Biochemist: The target is an HMA domain-containing protein from Pseudomonadota.

Target sequence: MSKFLATGAVMAFLFAAVPAHAETTTATLTVDKMSCVTCPLTVRKAMERVAGVIKVDVDYDSKTATVTFDDEQTSIDEIANASTEIGYPATPK

Starting minibinder: PSVREIFEEMQRILEFALKVLDDDGGHHHHNHHKKKEAVLKILEKALQPLQKVLQEEKLDEGDRKLLKILYDLFKEILEKVKKKLS

Co-folded model of the target and the binder:
Amino acid sequence: MSKFLATGAVMAFLFAAVPAHAETTTATLTVDKMSCVTCPLTVRKAMERVAGVIKVDVDYDSKTATVTFDDEQTSIDEIANASTEIGYPATPK
Amino acid sequence: PSVREIFEEMQRILEFALKVLDDDGGHHHHNHHKKKEAVLKILEKALQPLQKVLQEEKLDEGDRKLLKILYDLFKEILEKVKKKLS
């Protein structure tokens, strides 16, 4: 009596095709090691080069970056890694 | 010199250039163009060797990314300084 497995139908419900259309997301990251007045410019440029990033605003006083991006093309983690790769460790808030 | 050393040197040059633009004293507005022209010359001189290194075939992809970021940043600032001279 325990042989009736209907688990296949559950998987079909999870695969309803969701249009992969872009939504813009705005998020904030902390950015470490910005010890110079030109550091925000370099971080901004590094994040802007990530495909899908629309806008970057880096604030030296608060040590944060506010980014607007297409979450279909990129993620907050990819943007953080772009800054970390060049020596400015970035962590999503 | 390593690519990271080049990266850090170019950031120091940028800091110096921006400091020159900020240290105008406020008393002699006509000297602003002379300072902007000096900054323009410094940035243009820094771009030439950077552009040459970027053309090298041996440069790996990670290093090329780092130097390309600097190149694009220096060009952006150079264009802003040029607009203020006009």
């Amino acid at each position: 009596m325990s042989k009736f497995l209907a688990t296949g139908a559950v998987m079909a419900f999870l695969f309803a095709a969701v249009p992969a259309h872009a939504e813009t997301t705005t998020a904030t990251l902390t950015v470490d090691k910005m010890s110079c007045v030109t550091c925000p410019l370099t971080v901004r440029k590094a994040m802007e080069r990530v495909a899908g990033v629309i806008k970057v605003d880096v604030d030296y006083d608060s040590k944060t970056a506010t980014v607007t991006f297409d979450d279909e093309q990129t993620s907050i983690d990819e943007i953080a890694n772009a800054s970390t790769e060049i020596g400015y460790p970035a962590t999503p808030k | 010199p390593s690519v990271r050393e080049i990266f850090e040197e170019m950031q120091r040059i940028l800091e110096f250039a921006l400091k020159v633009l900020d240290d105008d004293g406020g008393h002699h507005h006509h000297n602003h163009h002379k300072k902007k022209e000096a900054v323009l010359k410094i940035l243009e001189k820094a771009l030439q060797p950077l552009q040459k290194v970027l053309q090298e075939e041996k440069l790996d992809e990670g290093d090329r990314k780092l130097l390309k970021i600097l190149y694009d940043l220096f060009k952006e600032i150079l264009e802003k300084v040029k607009k203020k001279l006009s």

Structural biologist: All structures and outcomes here are computed by a model, and none has been tested experimentally.

Biochemist: The first step puts aspartate in place of both Glu15 and Glu76 in the binder. What happens?

Structural biologist: Predicted affinity decreases. Glu15, on helix 1, lies against the target's Val37 and Thr38, while Glu76, on helix 3, forms salt bridges with its Arg44 and Lys45. The variant has no reliable docking. A shorter acid may struggle to reach those charges, but the two edits cannot be separated.

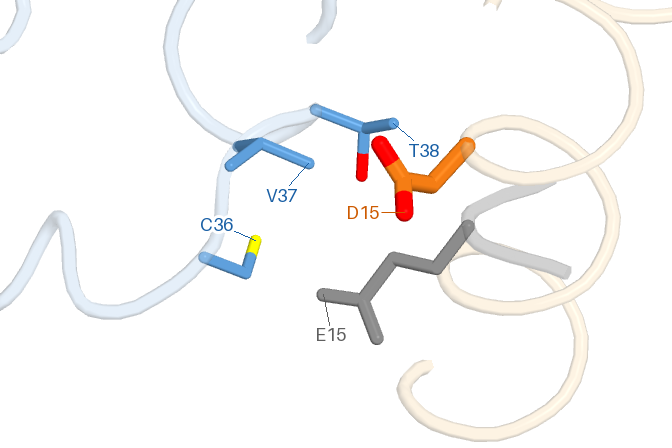
Aspartate in place of Glu15 near the target's Cys36, Val37 and Thr38, with the old side chain gray, the new one orange and target residues blue. Each close-up shows one of several predicted models, with close polar atoms joined by dashes; only those that persist from model to model count as bonds in the text.

Biochemist: What about tryptophan in place of the binder's Arg4, on helix 1?

Structural biologist: That is expected to reduce affinity. Arg4 only grazes the target's Ile86, and with tryptophan the model cannot settle on a complex. So light a contact hardly explains the loss.

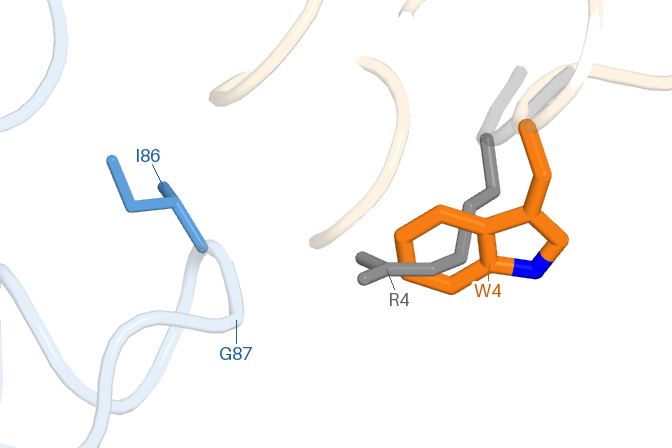
Tryptophan in place of Arg4, near the target's Ile86 and Gly87.

Biochemist: And phenylalanine in place of Leu66, on binder helix 3?

Structural biologist: It scores below the running best, still the starting design. Leucine rests on the target's Ile86, whereas the variant's placement is uncertain. A rigid ring may fit poorly there.

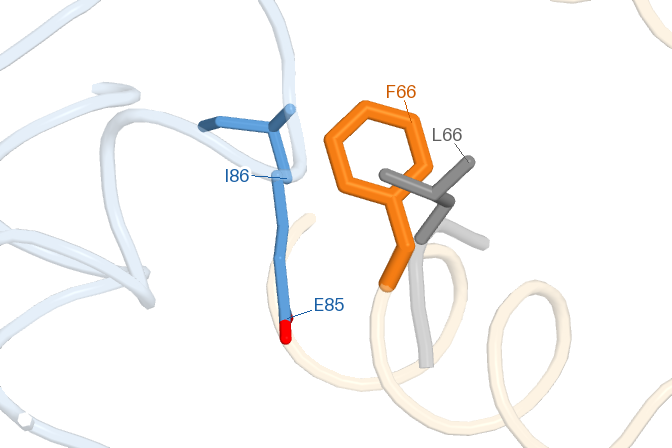
Phenylalanine in place of Leu66, overlaid on the earlier pose near the target's Glu85 and Ile86.

Biochemist: Back on helix 1, how does methionine in place of Leu18 fare?

Structural biologist: Predicted affinity is essentially unchanged, so leucine stays. Methionine packs against the target's Thr38 and Leu41, which leucine only brushes. Elsewhere, the binder's Lys68 comes against the target's Arg49, and those like charges might offset any benefit.

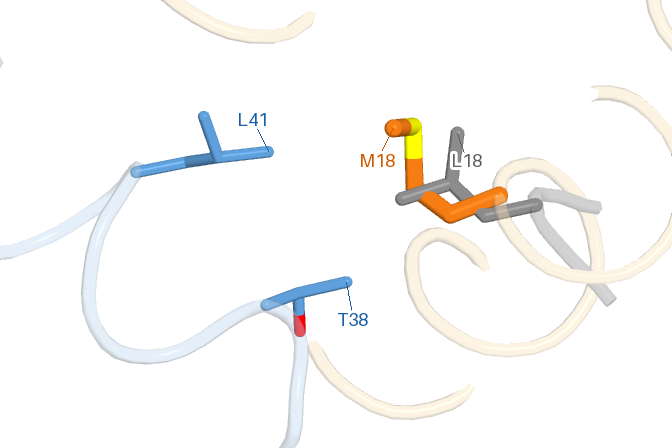
Methionine in place of Leu18, beside the target's Thr38 and Leu41.

Biochemist: Next come glutamine in place of Arg4 and histidine in place of Gln11.

Structural biologist: Together they are expected to reduce affinity. Gln11, on binder helix 1, hydrogen-bonds to the target's Thr42 and Tyr88, and the variant finds no dependable position. Histidine may not reproduce the amide's bonding geometry, though losing Arg4 could also matter.

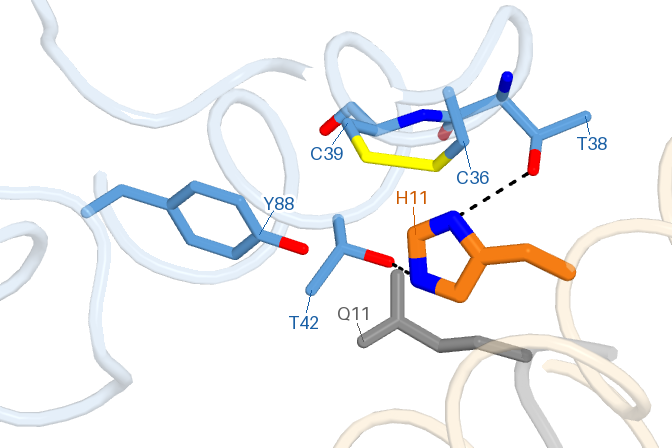
Histidine in place of Gln11, near the target's Cys36, Thr38, Cys39, Thr42 and Tyr88.

Biochemist: What of arginine in place of His33, on binder helix 2, with methionine in place of Leu66?

Structural biologist: Predicted affinity increases, and this becomes the running best. Neither residue at 33 makes lasting contact with the target. Methionine sits on the target's Ile86 as leucine does, and binder Lys68 again meets target Arg49. A flexible chain may suit position 66, but the contacts do not explain the gain or show which edit earns it.

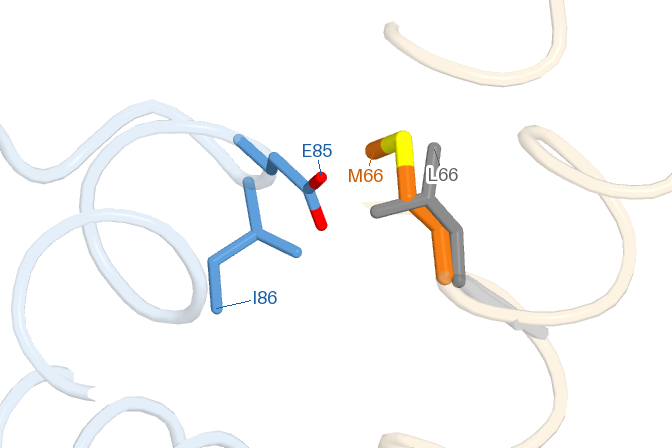
Methionine in place of Leu66, near the target's Glu85 and Ile86.

Biochemist: From there, serine in place of Glu15 and threonine in place of Glu76?

Structural biologist: The pair scores far below the running best, with no trustworthy docking. Binder Glu15 lies on the target's Thr38, and Glu76 pairs with the target's Arg44 and Lys45 despite its acidic Glu48 nearby. Neutral threonine cannot form those salt bridges, a plausible cost, though serine may contribute.

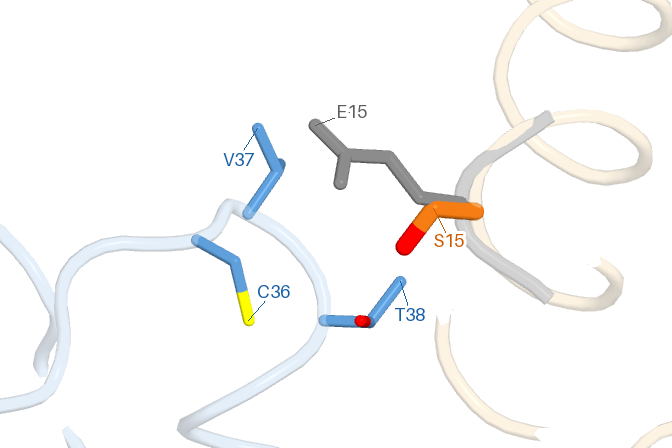
Serine in place of Glu15, overlaid on the earlier pose near the target's Cys36, Val37 and Thr38.

Biochemist: How about phenylalanine in place of Leu67, on helix 3?

Structural biologist: Predicted affinity decreases. Neither side chain consistently touches the target, yet the binder's Phe7 loses its packing against the target's Thr42 and Tyr88. The added bulk may shift the binder's helices.

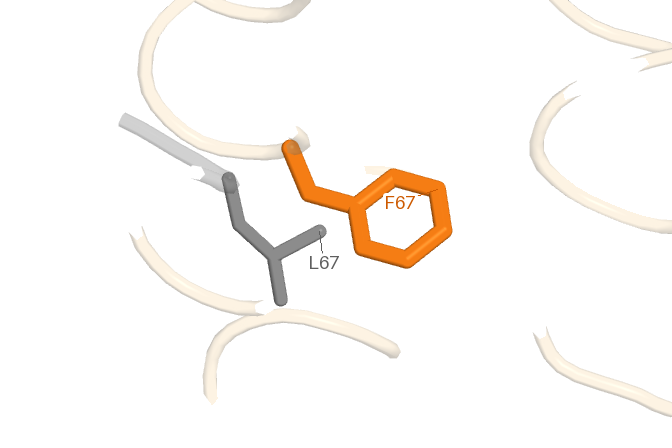
Phenylalanine in place of Leu67, with no target residue close enough to draw.

Biochemist: And tyrosine in place of Leu18?

Structural biologist: That is expected to enhance affinity, and it carries forward. Tyrosine turns leucine's glancing contact with the target's Thr38 and Leu41 into real packing, although binder Glu15 eases off Thr38. Methionine reaches the same residues without a gain, so the broad ring may be what helps.

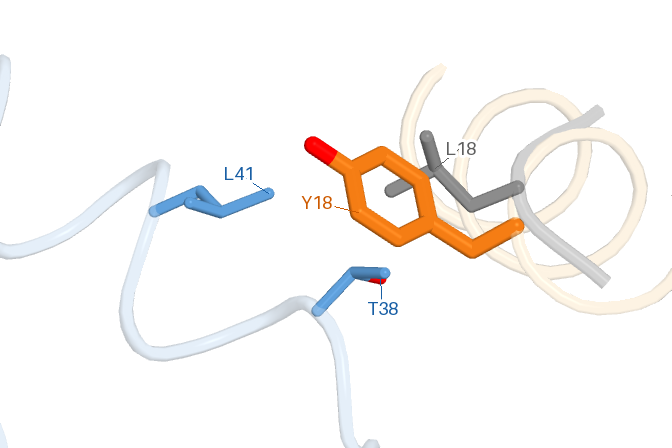
Tyrosine in place of Leu18, beside the target's Thr38 and Leu41.

Biochemist: What does tyrosine in place of Ile69 do on helix 3?

Structural biologist: Predicted affinity decreases sharply. Isoleucine nestles against Lys45, Ala46 and Arg49 on a target helix, and with tyrosine no convincing complex emerges. There is probably too little room for the ring.

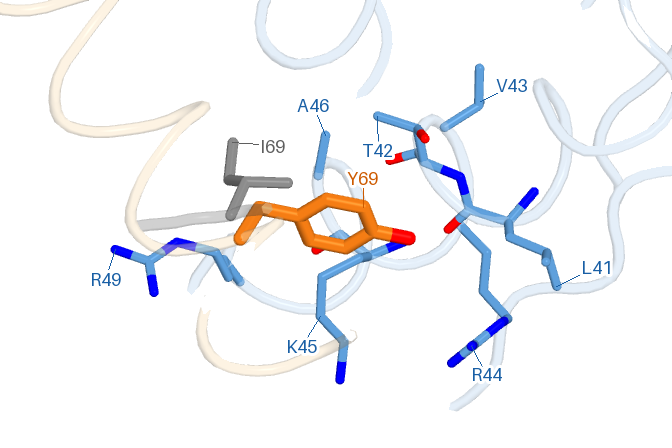
Tyrosine in place of Ile69, overlaid on the earlier pose along the target's Leu41 through Ala46 and Arg49.

Biochemist: Now leucine in place of Gln11, with valine in place of Tyr18.

Structural biologist: These are expected to reduce affinity greatly, and the docking becomes uncertain. Leucine cannot make Gln11's hydrogen bonds to the target's Thr42 and Tyr88, and valine offers the target's Thr38 and Leu41 much less surface. Either could be responsible.

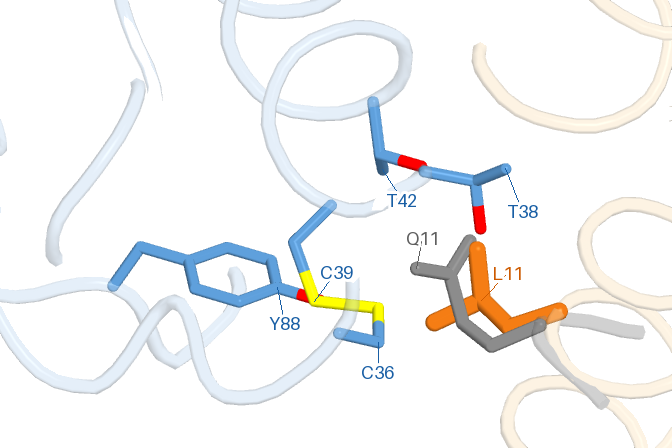
Leucine in place of Gln11, overlaid on the earlier pose near the target's Cys36, Thr38, Cys39, Thr42 and Tyr88.

Biochemist: What about glutamate in place of Lys68, on helix 3?

Structural biologist: It scores about level with the running best and is not kept. A like-charge pairing with the target's Arg49 becomes a salt bridge. Meanwhile, binder Glu15 regains packing on target Thr38, and binder Gln11 loses packing on target Thr42. An exposed salt bridge may bring little, since water competes for both charges.

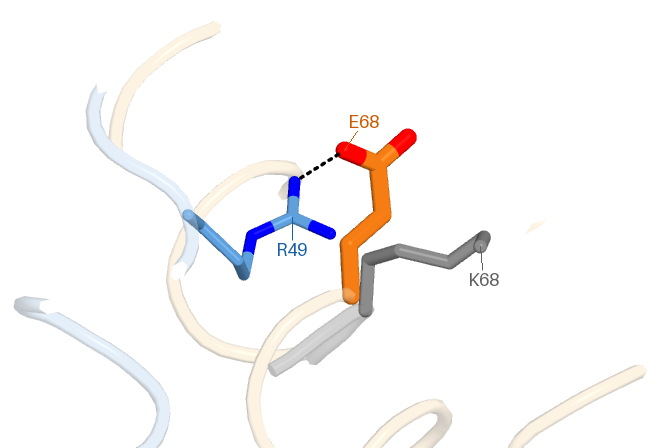
Glutamate in place of Lys68, beside the target's Arg49.

Biochemist: And aspartate in place of Glu15, by itself?

Structural biologist: Predicted affinity increases, giving a new running best. Glutamate only skims the target's Cys36 and Thr38, but aspartate hydrogen-bonds to the backbone of its Val37 and Thr38. The shorter acid seems well placed to accept bonds from amides where a target helix begins.

Binder Gln11 gains contact with the target's Cys36 and a hydrogen bond to its Thr38, while packing is lost between Gln11 and target Thr42, and between binder Asp72 and target Lys45. This casts suspicion on the Glu76 edit in the first step, although the background differs.

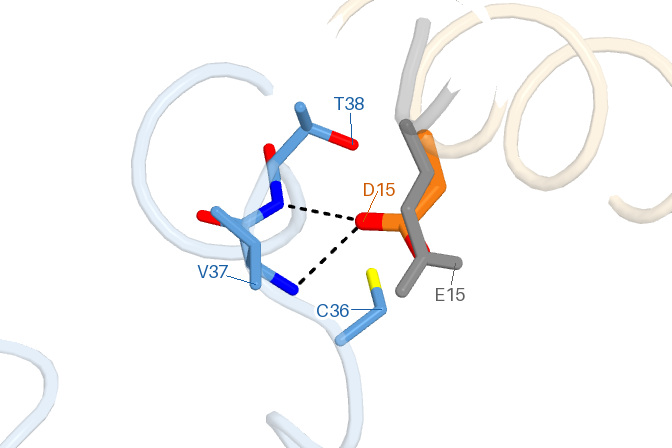
Aspartate in place of Glu15, beside the target's Cys36, Val37 and Thr38.

Biochemist: Then tyrosine in place of Phe7, on helix 1, and asparagine in place of Asp15?

Structural biologist: That scores far below the running best and cannot be placed reliably. Phe7 packs against the target's Thr42, Ile86 and Tyr88, where an added hydroxyl may not fit. Asparagine removes the charge that probably strengthens Asp15's bonds to the target backbone. Their shares of the loss are unknown.

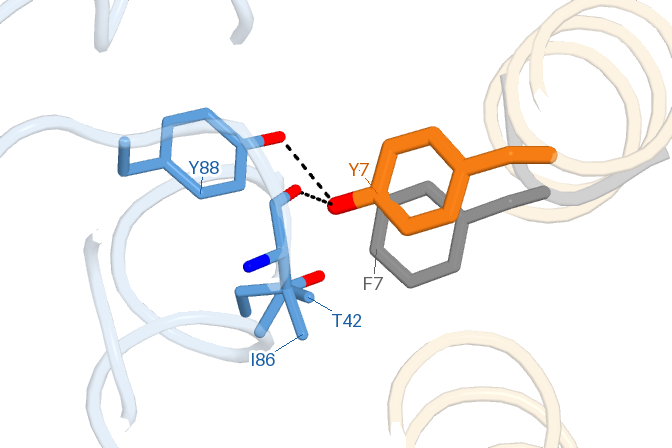
Tyrosine in place of Phe7, near the target's Thr42, Ile86 and Tyr88.

Biochemist: Suppose it is lysine in place of Phe7, again with asparagine in place of Asp15.

Structural biologist: Predicted affinity again decreases steeply, with no settled binding mode. Lysine brings a charge to the largely nonpolar patch that Phe7 covers. Since both variants carry asparagine, however, disturbing Asp15's bonds to the target backbone could account for both results.

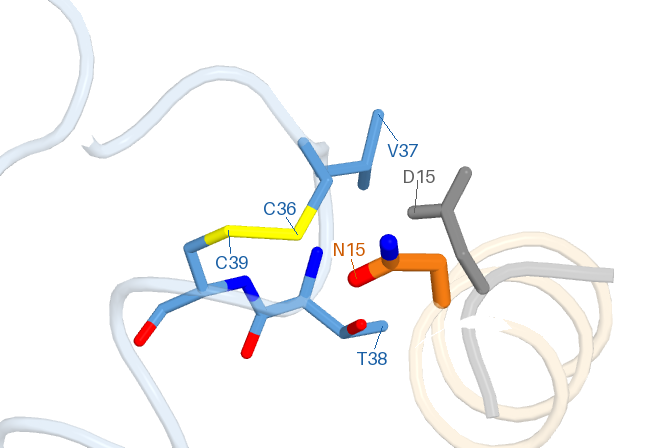
Asparagine in place of Asp15, overlaid on the earlier pose near the target's Cys36, Val37, Thr38 and Cys39.

Biochemist: How do glutamate in place of Lys68 and valine in place of Ile69 fare together?

Structural biologist: They are expected to enhance affinity, and both are kept. Glu68 forms a salt bridge with the target's Arg49. Valine keeps isoleucine's contacts with the target's Lys45 and Ala46 but trades Arg49 for its Ile86, and binder Asp72 returns to Lys45. Glutamate alone makes little difference on an earlier background, so valine or the combination may matter, but valine is never tried alone.

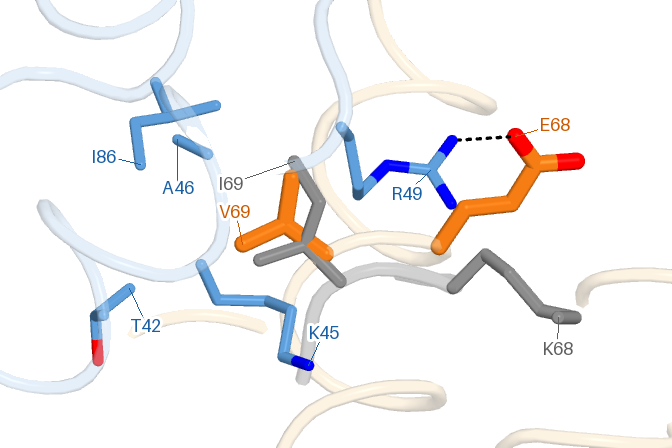
Valine in place of Ile69 and glutamate in place of Lys68, near the target's Thr42, Lys45, Ala46, Arg49 and Ile86.

Biochemist: Which design is best overall?

Structural biologist: That one, which scores far above the start and has a confidently modelled interface. It carries Asp15, Tyr18, Arg33, Met66, Glu68 and Val69.

Final sequence: PSVREIFEEMQRILDFAYKVLDDDGGHHHHNHRKKKEAVLKILEKALQPLQKVLQEEKLDEGDRKMLEVLYDLFKEILEKVKKKLS

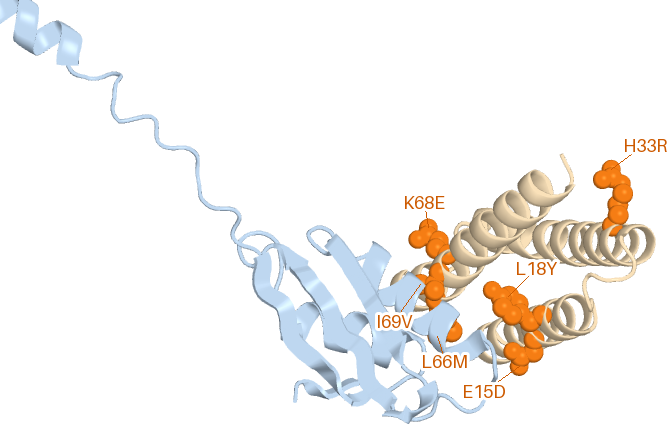
The whole final complex, with the target pale blue, the binder pale orange and side chains that differ from the start as orange spheres.

Biochemist: So what does this target want from a binder?

Structural biologist: On binder helix 1, the predictions favor aspartate at 15, bonding to the target's Thr38 and its backbone, and tyrosine at 18, covering the target's Thr38 and Leu41. They support keeping Phe7 against the target's Thr42, Ile86 and Tyr88, and Gln11 bonded to its Thr38, Thr42 and Tyr88, although those two are only replaced in paired edits. Binder Arg4 bonds to the backbone of target Ile86, and binder Leu14 rests on target Thr38.

On helix 3, they favor nonaromatic, hydrophobic side chains: Met66 and Val69 against the target's Ile86, and Leu73 against its Leu41, Thr42 and Lys45. Acids face the target's basic residues, with Glu68 and Asp72 pairing with Arg49, and Glu76 with Arg44 and Lys45.

The predictions argue against tryptophan at binder position 4, phenylalanine at 66 or 67, and tyrosine at 69. Less certainly, they discourage neutral residues at 15 and shortening or neutralizing Glu76.